# Designing a minibinder for a Pseudomonas DNA polymerase V subunit

The target is the autoproteolytic subunit of the translesion error-prone DNA polymerase V from Pseudomonas.

Target sequence: MNSISVIGRIRVEPASGLLPVFTSRLSCGFPSPAEDLIEEMSSLDDIAVANPPATYLVRSGGDSMIDAGIWPNDVIVVDRSKKAVNRSIVVAIHEGEFVCKRLVIAGDVVLLCPENTSYSPIVIADKESLIIWGVCTFNLHRLCPV

Starting binder: EKIEKLEKLFELALEKVKDEEDKAELFYVYFEWVKKAFLNKGDKEGLLKLYEFMKKYPEFFKEEQLEELRELLEELRRSQ

Structure prediction before any mutation:
């Protein structure tokens, strides 16, 4: 069973950590000087948080979504105000546990699909028993060890 | 064994679904799963069963999926 935990809720306060945004896409071969290409300032919240009062950070506890780029211990940005649609990656409450899965809706059939072939899709027999807690919008994967 | 369980799962779901676009979505999910299992784990049986499904329900698959399956099956034959 792949579980997640809620880390916290995004504050409504204005972002104070503005960072320069480079206007050029990086080339792996010959990077240009970055300072000449900075045209705007933004914060991580401005990039990743569309609705702060409804947005939470959750930590991924397993590997059932690895093929969607969500690794164990990643931090997922979840918007509880966003309506889940077919193929949304969601945090759902299923059989009393929080799970992160891809939602598949095909008429009256609803599936919670892992993004890892080592796990099986779950058919939701009673749609009224499925609670979609929120829609996953961004994933923060640490690239540099501490 | 997992492929047989997955096949039965989708067959049961197809019985509940009447709209052609919804059926196509289920076939897309099934197609992608079988493809990944073949590429990741070499599940040849699943690929052959997917081909039989596509022959039975050709209207629910895009031409790109059919061509991709043909390429995968040709690779399977060459490796035998």
């Amino acid at each position: 069973m792949n579980s997640i935990s809620v880390i916290g809720r995004i504050r409504v306060e204005p972002a104070s950590g503005l960072l320069p945004v480079f206007t050029s896409r990086l080339s792996c071969g010959f990077p240009s000087p970055a300072e000449d290409l900075i045209e705007e300032m933004s914060s991580l919240d401005d990039i990743a948080v569309a609705n702060p009062p409804a947005t939470y950070l959750v930590r991924s506890g397993g590997d059932s979504m690895i093929d969607a780029g969500i690794w164990p211990n990643d931090v997922i940005v979840v918007d509880r105000s966003k309506k889940a649609v077919n193929r949304s990656i969601v945090v759902a409450i299923h059989e009393g546990e929080f799970v992160c899965k891809r939602l598949v809706i095909a008429g009256d059939v609803v599936l919670l699909c892992p993004e890892n072939t080592s796990y099986s899709p779950i058919v939701i027999a009673d749609k009224e028993s499925l609670i979609i807690w929120g829609v996953c919008t961004f994933n923060l994967h640490r690239l540099c060890p501490v | 064994e997992k492929i047989e369980k997955l096949e039965k799962l989708f067959e049961l779901a197809l019985e509940k679904v009447k709209d052609e676009e919804d059926k196509a979505e289920l076939f897309y999910v099934y197609f992608e799963w079988v493809k990944k299992a073949f590429l990741n784990k070499g599940d040849k049986e699943g690929l052959l069963k997917l081909y039989e499904f596509m022959k039975k329900y050709p209207e629910f698959f895009k031409e790109e999926q059919l061509e991709e399956l043909r390429e995968l099956l040709e690779e399977l034959r060459r490796s035998q």

All structures and binding effects described here are computed predictions; none has been measured.

1. Does changing the binder's lysine 36 to arginine make it a weaker binder in the model? Not weaker; stronger, in fact. Lys36, in the second helix, forms a salt bridge with the target's Glu115. Arginine keeps that bridge and adds another to the target's Asp67, probably because its broad guanidinium group can serve both acids. This mutant becomes the running best.

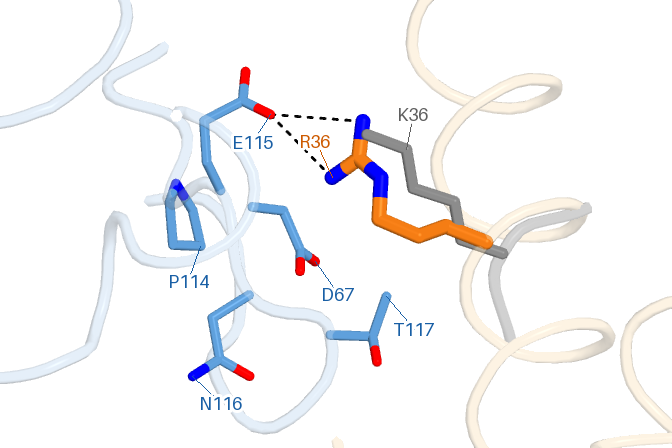
Lysine 36 to arginine near the target's Asp67 and Glu115, with the old side chain gray, the new one orange and target residues blue. These views use one predicted model apiece and draw its polar contacts as dashes; the text counts only contacts that most of the models share.

2. Should glutamate 25 to isoleucine be considered a gain-of-binding mutation? No, it is predicted to lose a great deal of binding. Glu25, in the binder's second helix, hydrogen-bonds to the target's Asn86, pairs with Arg87 and rests against Ala106. Isoleucine can make neither polar bond, which may be why the model finds no reliable placement for the binder. Glu25 stays.

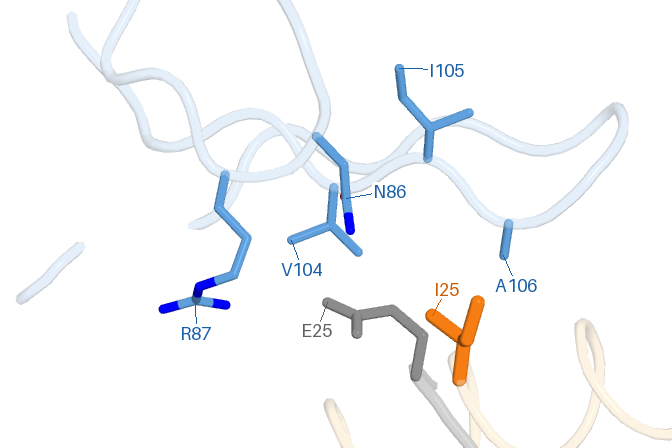
Glutamate 25 to isoleucine beside the target's Asn86, Arg87 and Ala106.

3. Up, down or flat: where does predicted binding go with glutamate 25 to isoleucine, leucine 26 to valine and tyrosine 28 to tryptophan? Down. All three lie in the second helix. Ile25 retains only the contact with the target's Ala106. Val26 grazes Ala106 and Leu111, where leucine nestled against both and Val109, and Trp28 only brushes the target's Arg87, on which tyrosine rested. The contacts do not explain why this mutant suffers less than Ile25 alone. It is set aside.

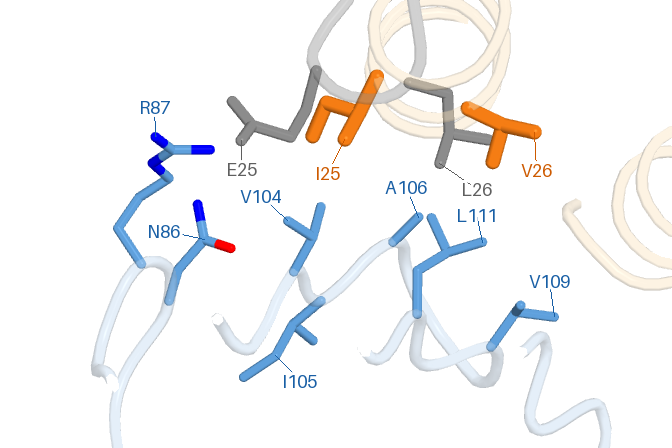
Glutamate 25 to isoleucine and leucine 26 to valine, with the target's Asn86, Arg87, Ala106, Val109 and Leu111.

4. Is the interaction likely to be reinforced by phenylalanine 10 to leucine, glutamate 25 to glutamine and lysine 41 to glutamate? No, it is predicted to be badly undermined, and no convincing complex emerges. Phe10, in the first helix, has no stable target contact in the running best. Glutamine removes the charge that pairs with the target's Arg87, while Glu41 reverses the charge of a second-helix residue that hydrogen-bonds to the target's Thr117 and Ser118. Either could matter, and none of the three is kept.

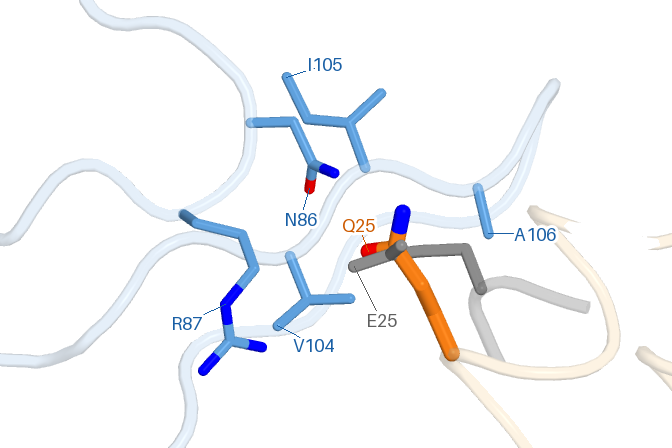
Glutamate 25 to glutamine near the target's Asn86 and Arg87.

5. Does the mutant with glutamate 1 to aspartate and leucine 9 to tyrosine show enhanced predicted affinity over the running best? No, greatly diminished, and its position on the target becomes uncertain. Glu1, at the binder's tip, makes no lasting contact, whereas Leu9 in the first helix leans on the target's Leu111. A bulky ring with a hydroxyl may fit this greasy spot poorly, though the mutations are not tested separately. Both are dropped.

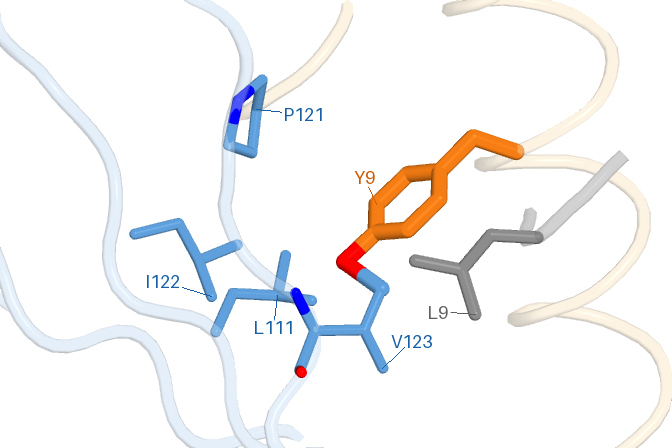
Leucine 9 to tyrosine beside the target's Leu111, Pro121 and Val123.

6. In the model, does leucine 26 to valine on its own tighten or loosen the complex? It loosens it. Leu26 reaches the target's Ala106, Val109 and Leu111, but the shorter valine just skims Ala106. New contacts elsewhere, including the binder's Val29 with the target's Leu111 and Cys113, evidently do not compensate. This hydrophobic patch seems to need leucine's reach, and Leu26 remains.

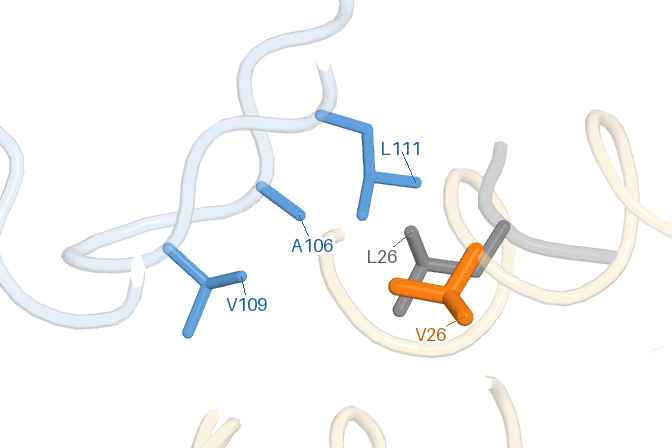
Leucine 26 to valine facing the target's Ala106, Val109 and Leu111.

7. Would glutamate 25 to aspartate with valine 29 to isoleucine make this a weaker binder? Yes, a far weaker one by prediction, with no dependable docking. Aspartate keeps the charge but may be too short to engage the target's Asn86 and Arg87. One helical turn along, Val29 sits against the target's Val104, where isoleucine's extra carbon could crowd the fit. The blame cannot be divided, and neither mutation is retained.

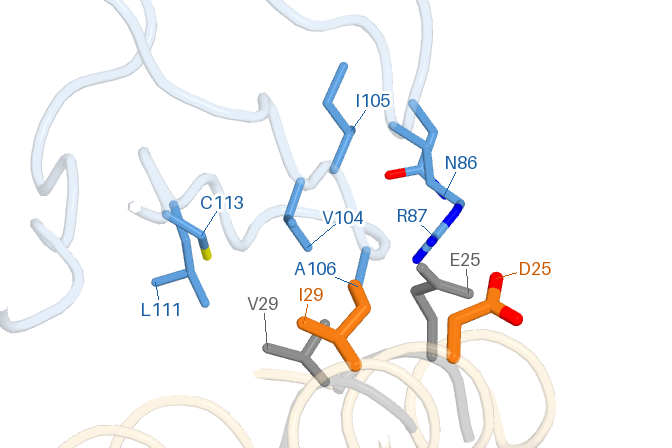
Glutamate 25 to aspartate and valine 29 to isoleucine, with the target's Asn86, Arg87 and Val104.

8. Does leucine 9 to proline count as a gain-of-binding mutation? No, it loses binding in the model. The binder shifts, and position 9 trades the target's Leu111 for Pro121. The binder's Phe10 picks up both of those residues, while its Leu26 loses the target's Val109. Proline lacks a backbone amide hydrogen and may distort the first helix, besides removing leucine's hydrophobic reach. Leu9 stays.

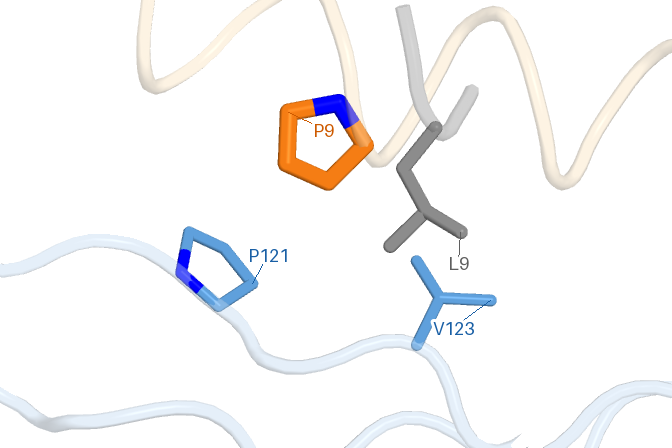
Leucine 9 to proline near the target's Pro121 and Val123, with the old binder laid onto the new pose.

9. Is predicted binding up, down or flat with phenylalanine 10 to glutamate, arginine 36 to tyrosine and alanine 37 to serine? Sharply down, and the binder cannot be placed with confidence. Tyrosine cannot replace the salt bridges to the target's Asp67 and Glu115. Serine adds polarity where Ala37 touches the target's Thr117, and Glu10 brings a charge near the hydrophobic face of the first helix. Any of these may contribute, and all are discarded.

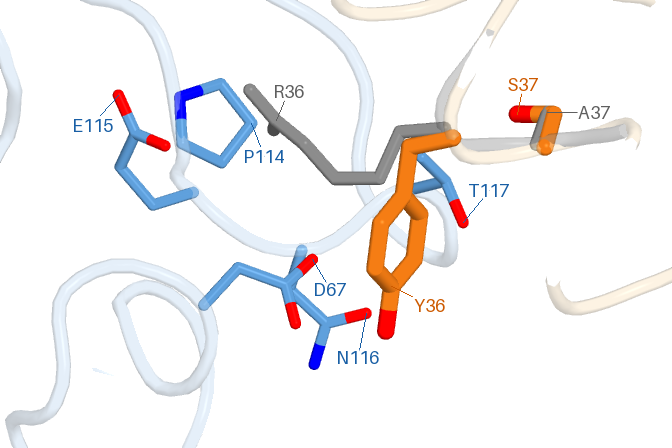
Arginine 36 to tyrosine and alanine 37 to serine near the target's Asp67, Glu115 and Thr117, with the mutant laid onto the earlier design's pose.

10. Is alanine 13 to leucine likely to reinforce the interaction? Yes, the model suggests it is reinforced. Ala13, in the first helix, has no consistent contact in the running best, but leucine reaches the target's Val109 and Leu111, apparently filling spare room over the hydrophobic patch. The binder's Phe10 also meets the target's Leu111 and its Asn40 hydrogen-bonds to Asp67, although Leu26 lets go of Val109. This is the new running best.

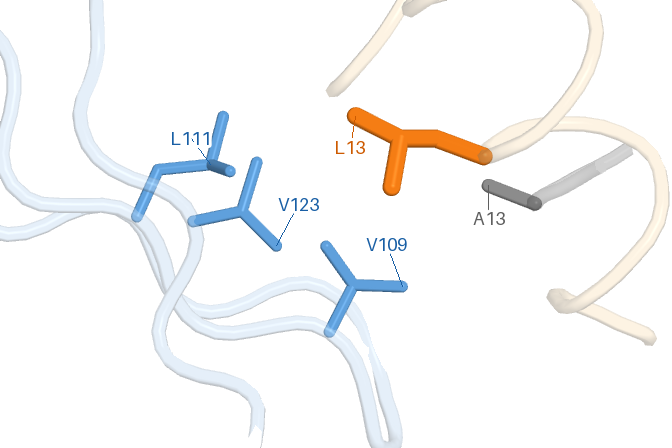
Alanine 13 to leucine beside the target's Val109, Leu111 and Val123.

11. Does arginine 36 to histidine enhance computed affinity over the running best? No, it diminishes it severely. In the running best, Arg36 lies against the target's Asp67 and bridges to Glu115, whereas histidine hardly reaches either. Being shorter and mostly uncharged at neutral pH, it probably lacks what both lysine and arginine offer these acids. Arg36 is kept.

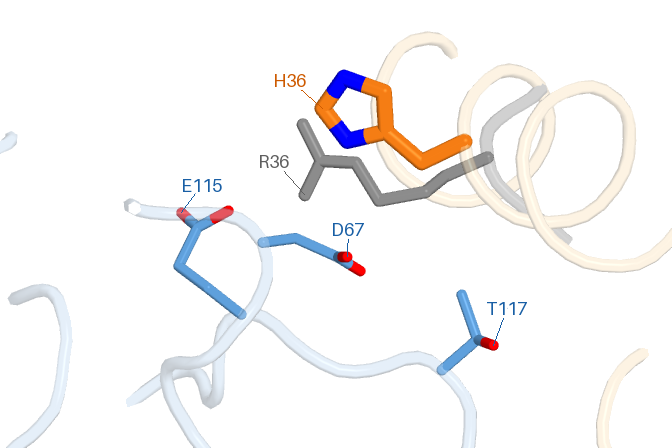
Arginine 36 to histidine near the target's Asp67, Glu115 and Thr117.

12. Does glutamate 11 to leucine tighten or loosen the modelled complex? Neither; it is essentially unchanged. This first-helix position makes no sustained target contact with either residue, so the added hydrophobic side chain seems to have nothing to pack against. The running best keeps Glu11.

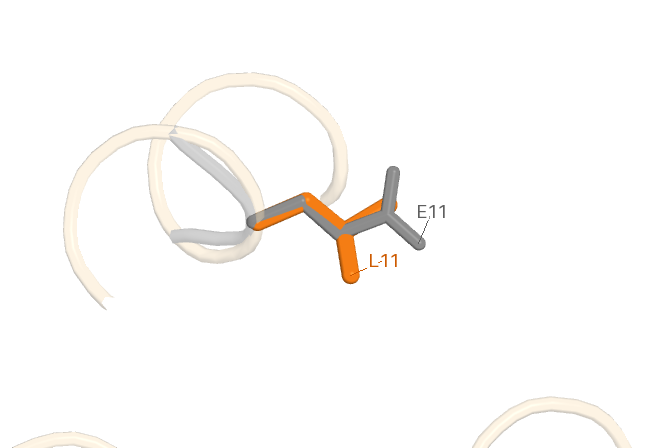
Glutamate 11 to leucine, with no target residue close enough to be drawn.

13. Might leucine 9 to phenylalanine with glutamate 25 to methionine weaken the binder? Yes, it is predicted to be much weaker, with no trustworthy binding arrangement. Leu9 now touches the target's Val123, where a ring may be too bulky. Methionine has roughly glutamate's length but cannot reproduce its polar bonds to the target's Asn86 and Arg87. That fits the other replacements of Glu25, although this pair does not isolate the cause. Neither is adopted.

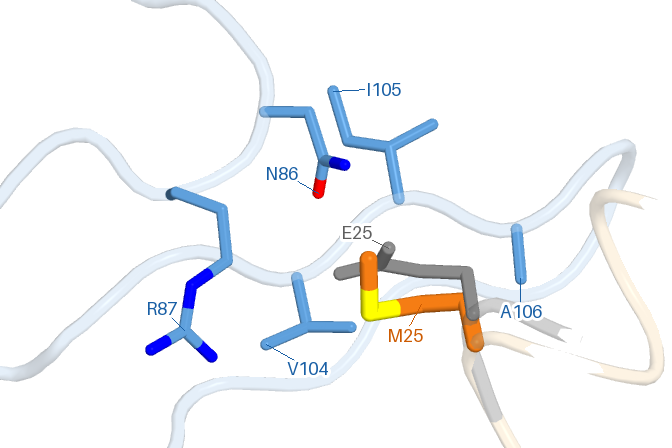
Glutamate 25 to methionine beside the target's Asn86, Arg87 and Ala106.

14. Should glutamate 15 to lysine with asparagine 40 to lysine be considered a gain-of-binding mutant? Yes, it is predicted to gain binding. Position 15, in the first helix, stays clear of the target. In the second helix, Lys40 replaces asparagine's hydrogen bond to the target's Asp67 with a salt bridge, while Glu25 slips off the target's Ala106. The new charge pair is the likelier cause, but Lys40 is not tested alone. Both mutations join the running best.

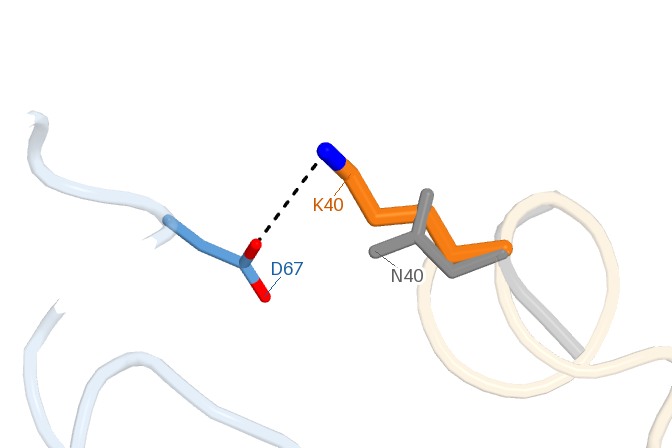
Asparagine 40 to lysine next to the target's Asp67.

15. Up, down or flat: what do lysine 2 to methionine, leucine 14 to isoleucine and phenylalanine 27 to alanine do to computed binding? Up. At the start of the first helix, Met2 settles against the target's Ser120, where lysine had no firm contact in the running best. Position 14 in that helix and position 27 in the second engage the target neither before nor after. The binder's Phe10, Glu25 and Arg36 gain contacts with the target's Pro121, Ala106 and Thr117, respectively. Direct packing or a subtle adjustment of the helices could be responsible, and all three mutations are carried forward.

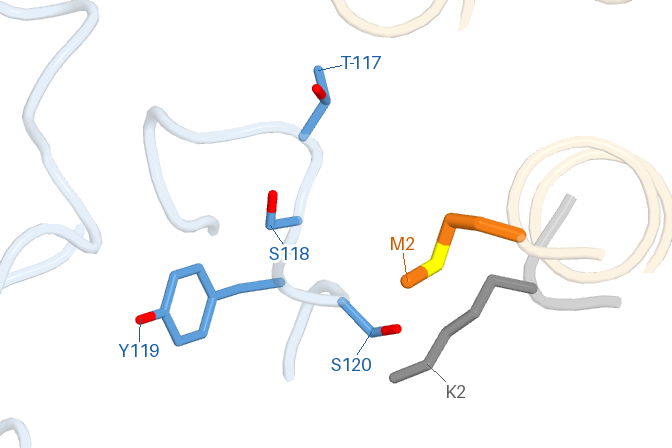
Lysine 2 to methionine beside the target's Ser118, Tyr119 and Ser120.

16. Is the interaction likely to be reinforced by lysine 44 to alanine? No, the prediction leaves it about as it is. Position 44 lies in the third helix and holds no regular contact with the target as either residue, so trimming it presumably costs and gains little. Lys44 stays.

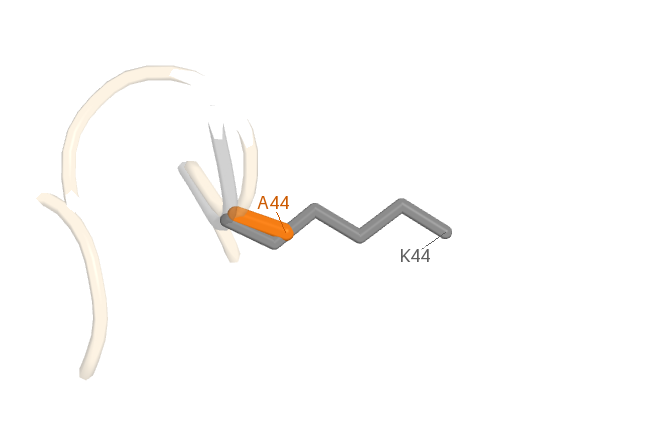
Lysine 44 to alanine, with no target residue near enough to be shown.

The best design overall is mutant 15, which carries Met2, Leu13, Ile14, Lys15, Ala27, Arg36 and Lys40. It is predicted to bind far better than the starting design, with a confidently modelled interface.

Final binder: EMIEKLEKLFELLIKKVKDEEDKAELAYVYFEWVKRAFLKKGDKEGLLKLYEFMKKYPEFFKEEQLEELRELLEELRRSQ

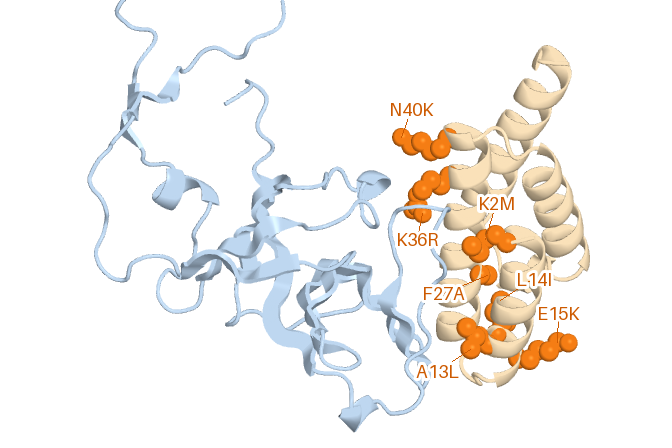
The whole final complex, with the target pale blue, the binder pale orange and the side chains that differ from the start as orange spheres.

What does this target want from a binder? The predictions favor hydrophobic cover for the target's Ala106, Val109, Leu111, Pro121 and Val123, supplied by the binder's Leu6, Leu9, Phe10, Leu13, Val17 and Leu26. Leucine does better than alanine at 13, valine at 26 and proline at 9. The binder's Trp33, never varied, lies along the target's loop from Pro114 to Pro121, with Met2 and Lys41 also touching that loop.

Around this core, the predictions favor matched charges: glutamate at binder position 25 for the target's Asn86 and Arg87, and long, positive side chains at 36 and 40 for its Asp67 and Glu115. Arginine is the best residue tried at 36, while Lys40 is supported only in combination.

They argue against replacing Glu25, since every mutant that does so fares worse, and against histidine at 36. Aromatic rings at 9 and tyrosine at 36 are also suspect, though tested only alongside other mutations. The changes tried at 11 and 44, away from the interface, offer no predicted benefit.